Designing a minibinder against immunity protein Imm1

The target was the immunity protein Imm1 from Actinosynnema sp. ALI-1.44. Its binding site spanned several strands, their neighboring loops and the C-terminal tail.

Target sequence: MVVVTLDGLDEQGDKSVIATTPAELDGALNRLRLLSRGRPVLAEASVENPMAVLSIGVHGDRGVLYYSGADHVEGAFSTGDSGSDVPEILYYYMGSDTSFPPNSEIPIEAVRQAAHEFMTTGQRPTGVQWQPRPAQTGPVESEWPL

Starting binder, 71 residues: MSRLERAELELYELLEEYGFAEAVERPPDVGFHFFMKKVRGKLSKEKQRMLRKLYRENRQAVLEFIRRMRQ

This is the structural model for those sequences.
Amino acid sequence: MVVVTLDGLDEQGDKSVIATTPAELDGALNRLRLLSRGRPVLAEASVENPMAVLSIGVHGDRGVLYYSGADHVEGAFSTGDSGSDVPEILYYYMGSDTSFPPNSEIPIEAVRQAAHEFMTTGQRPTGVQWQPRPAQTGPVESEWPL
Amino acid sequence: MSRLERAELELYELLEEYGFAEAVERPPDVGFHFFMKKVRGKLSKEKQRMLRKLYRENRQAVLEFIRRMRQ
Repeated sequence: MVVVTLDGLDEQGDKSVIATTPAELDGALNRLRLLSRGRPVLAEASVENPMAVLSIGVHGDRGVLYYSGADHVEGAFSTGDSGSDVPEILYYYMGSDTSFPPNSEIPIEAVRQAAHEFMTTGQRPTGVQWQPRPAQTGPVESEWPL
Repeated sequence: MSRLERAELELYELLEEYGFAEAVERPPDVGFHFFMKKVRGKLSKEKQRMLRKLYRENRQAVLEFIRRMRQ
């Protein structure tokens, strides 16, 4: 069991929420779900020793996950049912959109279970199917497109 | 000054001030996450959103820039 820090739950963006117990984590997830009533929203959960990040998105009765840590340095996205032909979807974190690949949404209960596993292990949840970051078209340049 | 040059200069200054080594010794998204937490109280919310957008849209270029700055 590790201490989980959640960012993105404060509407002003100034404060982290610290969860040290499963009940506190559930409270944070309930806050995230309330924030999601207007659009898909994302919180970033992080742990230390070793450091890892689990992005947790909520979209009504569904959600998404993204994991990055020393065990998965390129990161991975949750994978939903193969029957979904949904294009990529945007989740909002602190006023910025974040793209999730097609077929990444999973049931909200799977999201909750994964968040608790992350609190337990500090590692990538095992109760979720994962897909890699989609390949980009063409080579990565040192030039930024801004 | 171009937008790219301005963004690079701001990123360089922030990395120098707030612990570049910690940001680049971790998996990239982990490093960026903790870097953004270190600068939260120092940057306007608009600049924070700009940096998140920069990273999201230009992930590989930002990572290459940070790698070059490591020596």

At the start, binder helix 3 lay against the target's strands, while helices 1 and 4 met the target's Trp144. All structures and binding effects here were computed, not measured. Each variant was made from, and compared with, the best design so far, called the baseline.

1. F34Y+K45A left predicted binding neither stronger nor weaker. Binder Tyr34 traded packing against the target's Ser46, Glu48 and Met51 for a hydrogen bond to Glu48, while Ala45 gave up the target's Gln12 and a salt bridge to Asp14. New contacts elsewhere may have compensated. The starting design remained the baseline.

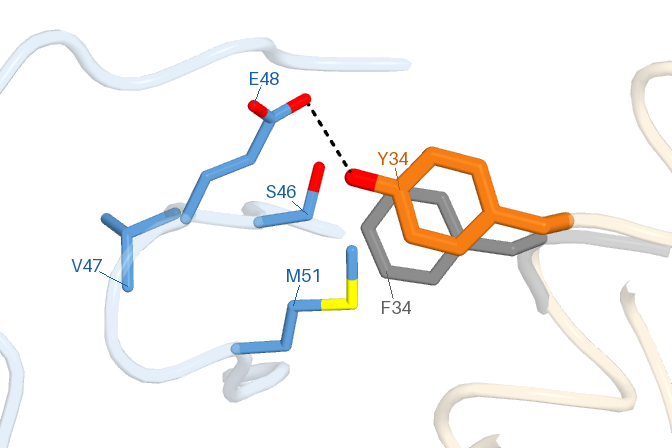
F34Y, with the old side chain gray, the new one orange, and target residues including Ser46, Glu48 and Met51 blue. Only one of the repeated predictions is pictured each time, with dashes for its possible hydrogen bonds; some don't hold up in repeat predictions, and the text doesn't count them.

2. A7K+L54I+R56K was likely a wash. Binder position 7 lost its packing on the target's Trp144, but Ile54, still hydrophobic, stayed against it. Binder Lys56 kept the backbone hydrogen bond to the target's Asp97 and exchanged the salt bridge for a hydrogen bond to Thr98.

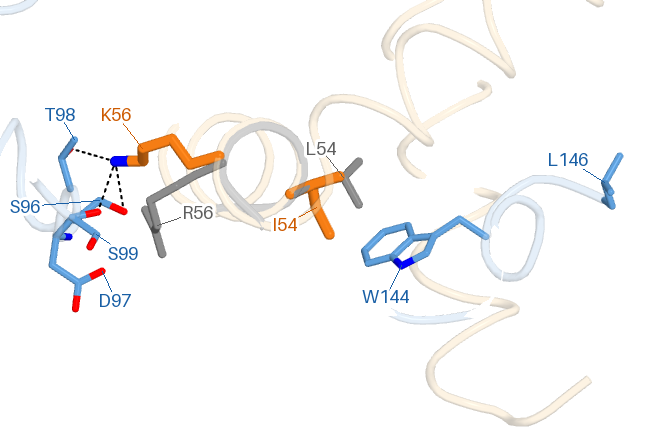
R56K and L54I with the target's Asp97, Thr98 and Trp144.

3. The binder bearing R52N+L54Q+R59A was predicted to stick far worse than the baseline, and could not be placed reliably. The original side chains had touched the target's Tyr93 and Met94, Trp144, and Glu74, respectively. Losing packing and a salt bridge together may have been too much.

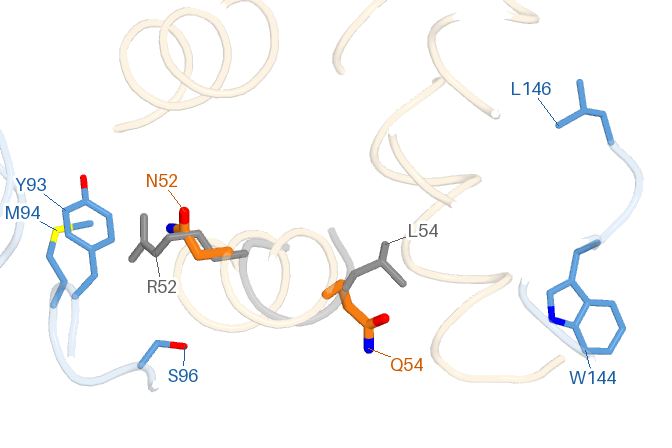
R52N and L54Q with the target's Tyr93, Met94 and Trp144.

4. R3F+R40Y rendered the binder far less potent in prediction, with no dependable pose. Binder Arg3 had only grazed the target, whereas Arg40 had formed a salt bridge to the target's Asp7 and a hydrogen bond to Ser16. That made uncharged Tyr40 the likelier culprit.

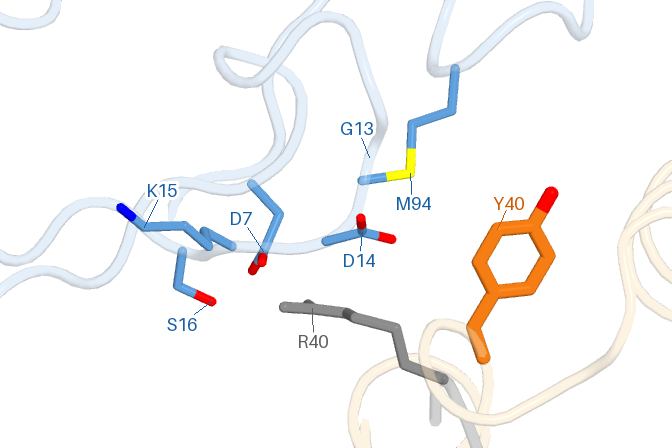
R40Y, laid onto the earlier design's pose, with the target's Asp7, Asp14 and Ser16.

5. D29T+V30I was likely a large setback, and left the binding mode uncertain. Binder Asp29 had hydrogen-bonded to the target's Tyr66 and paired with Arg133, while binder Val30 had nestled against the target's Met51, Ala52 and Val53. Either lost charge or added bulk could have been responsible.

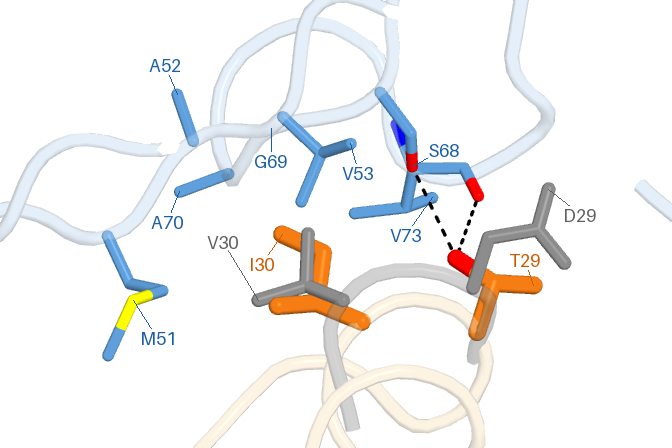
V30I and D29T with the target's Met51, Val53 and Ser68.

6. With D29A+R52K+R59E, the binder was expected to stick far worse, and no trustworthy pose emerged. Alanine could not reproduce the polar bonds of binder Asp29, and Glu59 reversed a charge that had paired with the target's Glu74. Their effects could not be separated from that of R52K.

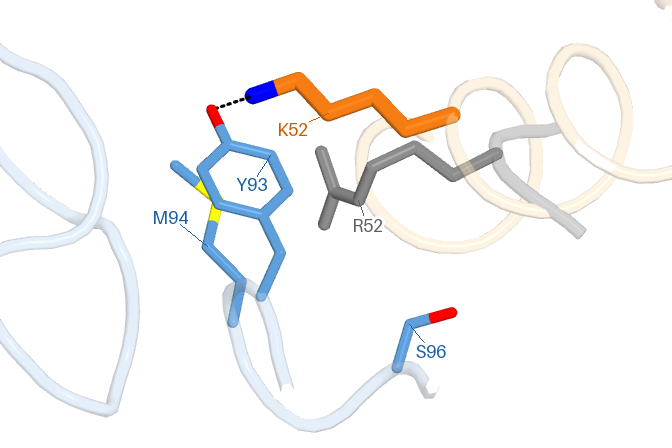
R52K with the target's Tyr93, Met94 and Ser96.

7. R49K+R59M weakened predicted binding and left the pose unresolved. Binder Arg49 had rested on the target's Gly95, and lysine preserved its charge. Neutral Met59, however, could not form a salt bridge with the target's Glu74, a plausible cost.

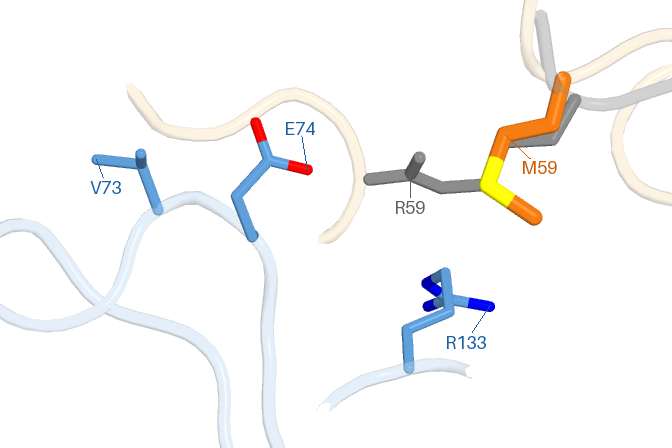
R59M with the target's Val73, Glu74 and Arg133.

8. L4M+R56K+R59D was probably a setback, again without a reliable structure. Binder Leu4 had touched the target's Trp144, and R56K had been tolerated in variant 2. Suspicion fell on binder Asp59, an acid replacing the partner of the target's Glu74.

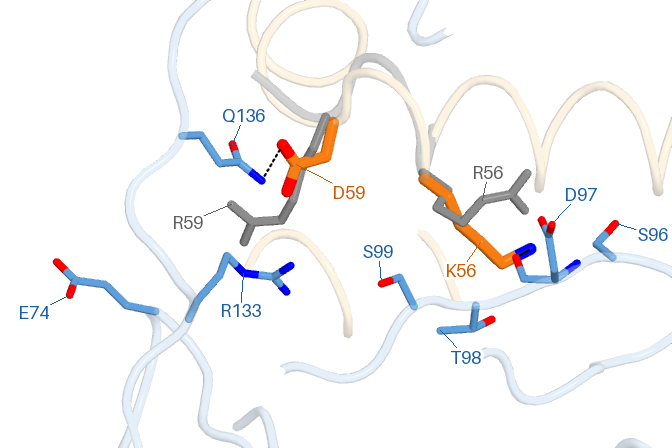
R56K and R59D with the target's Glu74, Asp97 and Arg133.

9. The binder carrying E57R+R59V was predicted to hold on less well, its placement unclear. Binder Glu57 had had no steady contact to lose. Every variant replacing binder Arg59 had fared worse, suggesting that it mattered despite the target's like-charged Arg133 nearby, although it was never mutated alone.

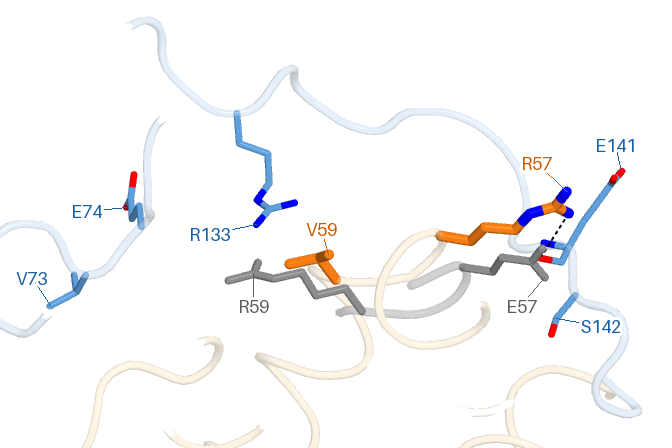
R59V and E57R with the target's Glu74, Arg133 and Glu141.

10. R3K+R49V made the binder more potent in prediction. Binder Lys3 lost a faint contact with the target's Leu146, and Val49 sat against the target's Gly95 as arginine had. The contacts did not explain the gain. Both mutations entered the baseline.

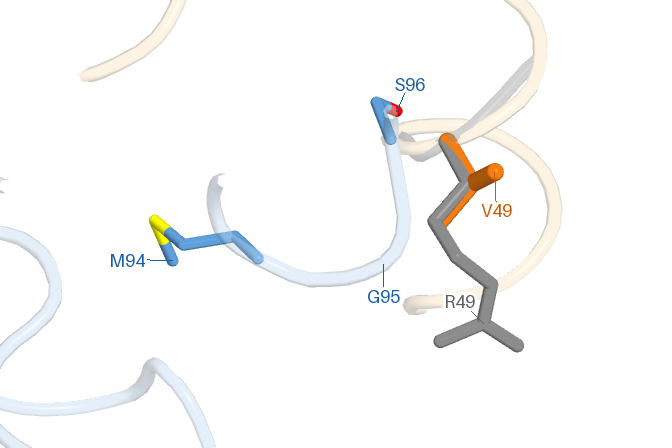
R49V with the target's Met94, Gly95 and Ser96.

11. R26K+R52G was likely a major step back. Binder Lys26 still touched the target's Met51, but Gly52 lost the packing against the target's Tyr93 and Met94. Glycine may also have loosened helix 4, where binder Val49 lost contact with the target's Gly95.

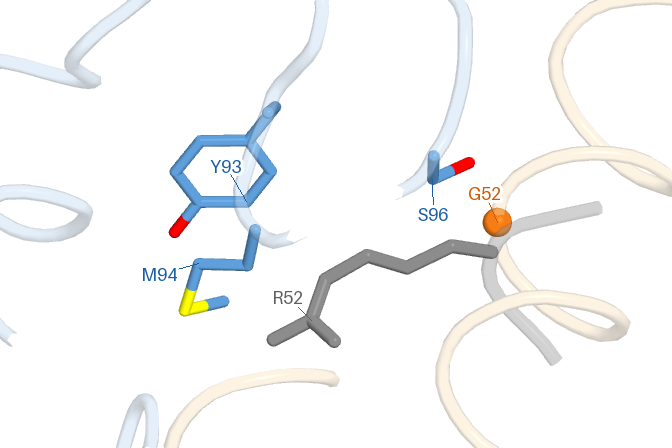
R52G with the target's Tyr93, Met94 and Ser96.

12. The binder bearing E5V+A61V+V62A was computed to stick worse than the baseline. Binder Ala61 had packed against the target's Trp144, while positions 5 and 62 had brushed the target's tail. None of the replacements held a steady contact, suggesting a looser grip there.

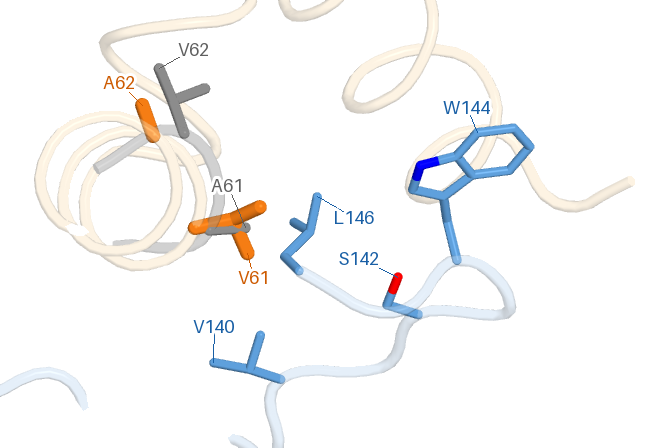
A61V and V62A with the target's Val140, Ser142 and Trp144.

13. P27N+R56W+E57R rendered predicted binding far stronger. Binder position 56 left the target's Asp97 to set its new aromatic ring against Tyr66. Binder Arg57, unlike the unengaged glutamate, formed salt bridges to the target's Asp97 and Glu143 and leaned on Trp144. Binder Asn27 only skimmed the loop where proline had packed. Aromatic packing and charge pairing may both have helped, but no mutation was isolated. All three were carried forward.

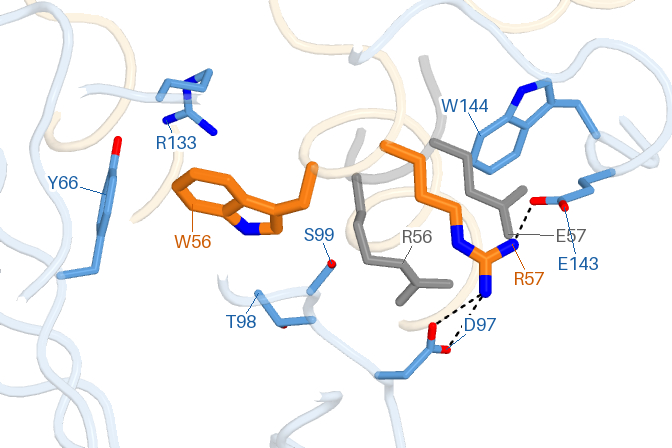
R56W and E57R with the target's Tyr66, Asp97, Glu143 and Trp144.

14. F34I+K47G+L54A was likely a severe setback. Binder Ile34 kept the target's Met51 but lost Glu48, Gly47 lost a marginal contact, and Ala54 still reached the target's Trp144. Smaller hydrophobic surfaces and a glycine within a helix could each have contributed.

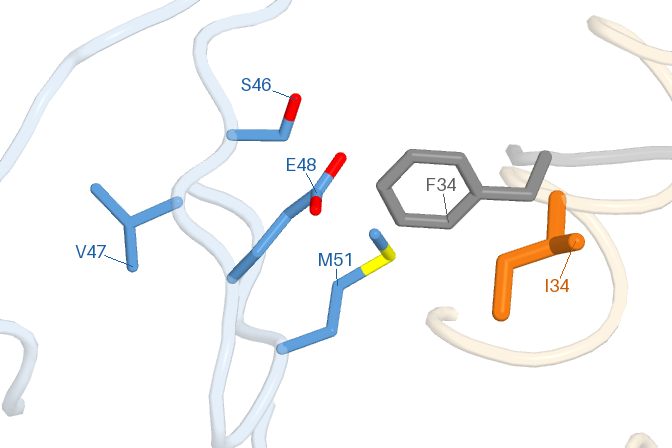
F34I with the target's Ser46, Glu48 and Met51.

15. With A7L+K37Y, the binder was expected to stick less well. Binder Leu7 packed against the target's Leu146 as alanine had. Binder Tyr37 lost lysine's salt bridge to the target's Asp7 and made only glancing contacts, suggesting that the ring fitted poorly.

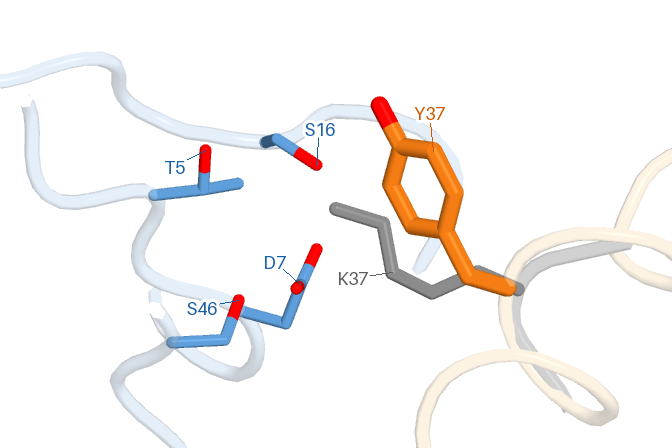
K37Y with the target's Thr5, Asp7 and Ser16.

16. K3N+A7L+K37I left predicted potency about the same. Binder Ile37 packed against the target's Asp7 in place of the salt bridge, so that bridge appeared dispensable here. Binder Leu7 shifted to the target's Trp144, and Asn3 turned a faint contact into a hydrogen bond to that residue's backbone, perhaps compensating. The baseline stood.

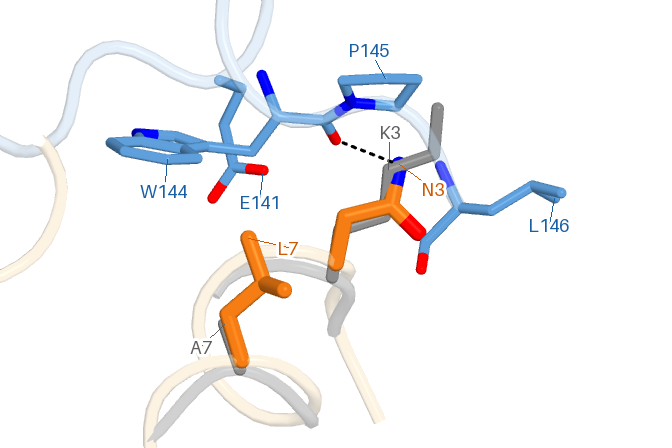
K3N and A7L with the target's Trp144 and Leu146.

17. H33R+K37R+R40K was probably a step back. Binder Arg33 replaced histidine's hydrogen bonds to the target's Glu44 and Ser46 with a Glu44 salt bridge and a bond to Ser55. Binder positions 37 and 40 still paired with the target's Asp7, but Lys40 lost the bond to the target's Gly13 backbone. Shape seemed to matter beyond charge.

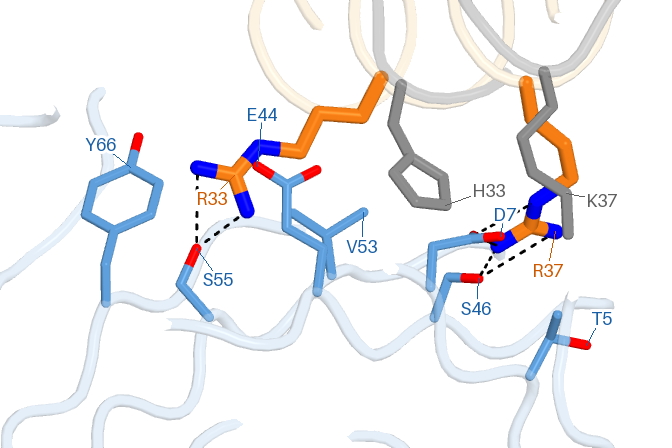
H33R and K37R with the target's Asp7, Glu44, Ser46 and Ser55.

18. The binder bearing E10W+V30S+K45H was predicted to stick about as well as the baseline, and was not kept. Binder Trp10 stayed on the target's Leu146, Ser30 retained only the target's Met51, and His45 lost the salt bridge to the target's Asp14. Added contacts from binder Arg6, Asn27 and Pro28 may have offset the losses.

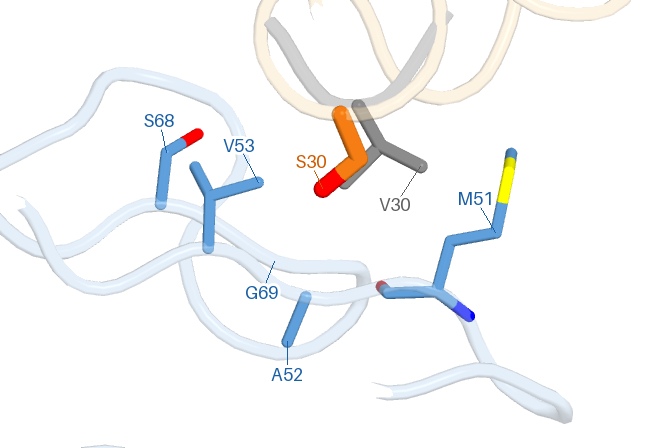
V30S with the target's Met51, Ala52 and Val53.

19. K53R+R57E made the binder neither more nor less potent in prediction, so the baseline held. Binder position 53 moved from the target's Trp144 to Ser96. Binder Glu57 gave up both salt bridges but touched the target's Val140 and made a backbone hydrogen bond to Gln136. This suggested that the gain in variant 13 did not depend on Arg57.

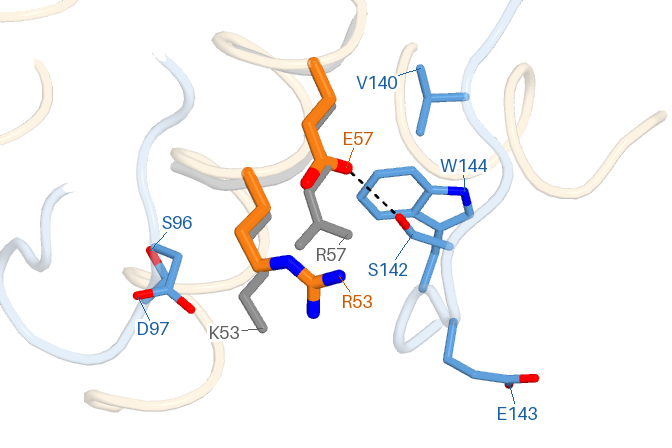
R57E and K53R with the target's Ser96, Asp97, Val140 and Glu143.

The best design was variant 13, which carried R3K+P27N+R49V+R56W+E57R and was predicted to bind far better than the start.

Final sequence: MSKLERAELELYELLEEYGFAEAVERNPDVGFHFFMKKVRGKLSKEKQVMLRKLYWRNRQAVLEFIRRMRQ

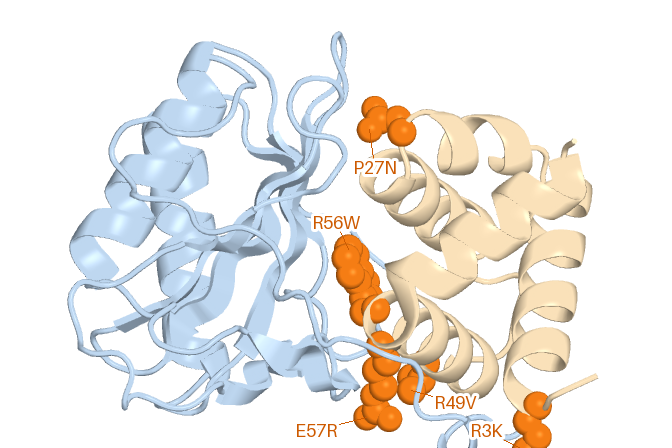
The final complex, with the target pale blue, the binder pale orange and side chains that differ from the start as orange spheres.

Along binder helix 3 and the following loop, the predictions favored Asp29 bonding to the target's Tyr66 and Ser68, His33 bonding to the target's Glu44 and Ser46, an aromatic ring at 34 beside the target's Glu48, and Arg40 paired with the target's Asp7. On binder helix 4, they favored Arg52 against the target's Tyr93, Trp56 against its Tyr66, leucine or isoleucine at 54 against its Trp144, and Arg59 facing its Glu74. Binder positions 45 and 57 appeared more forgiving, despite their salt bridges.

The predictions disfavored variants that replaced binder Asp29, Arg40, Arg52 or Arg59, put glycine in helix 4, placed tyrosine at 37, or shrank the side chains at 34 and 54. Because mutations always came in groups, each of these preferences remained an inference.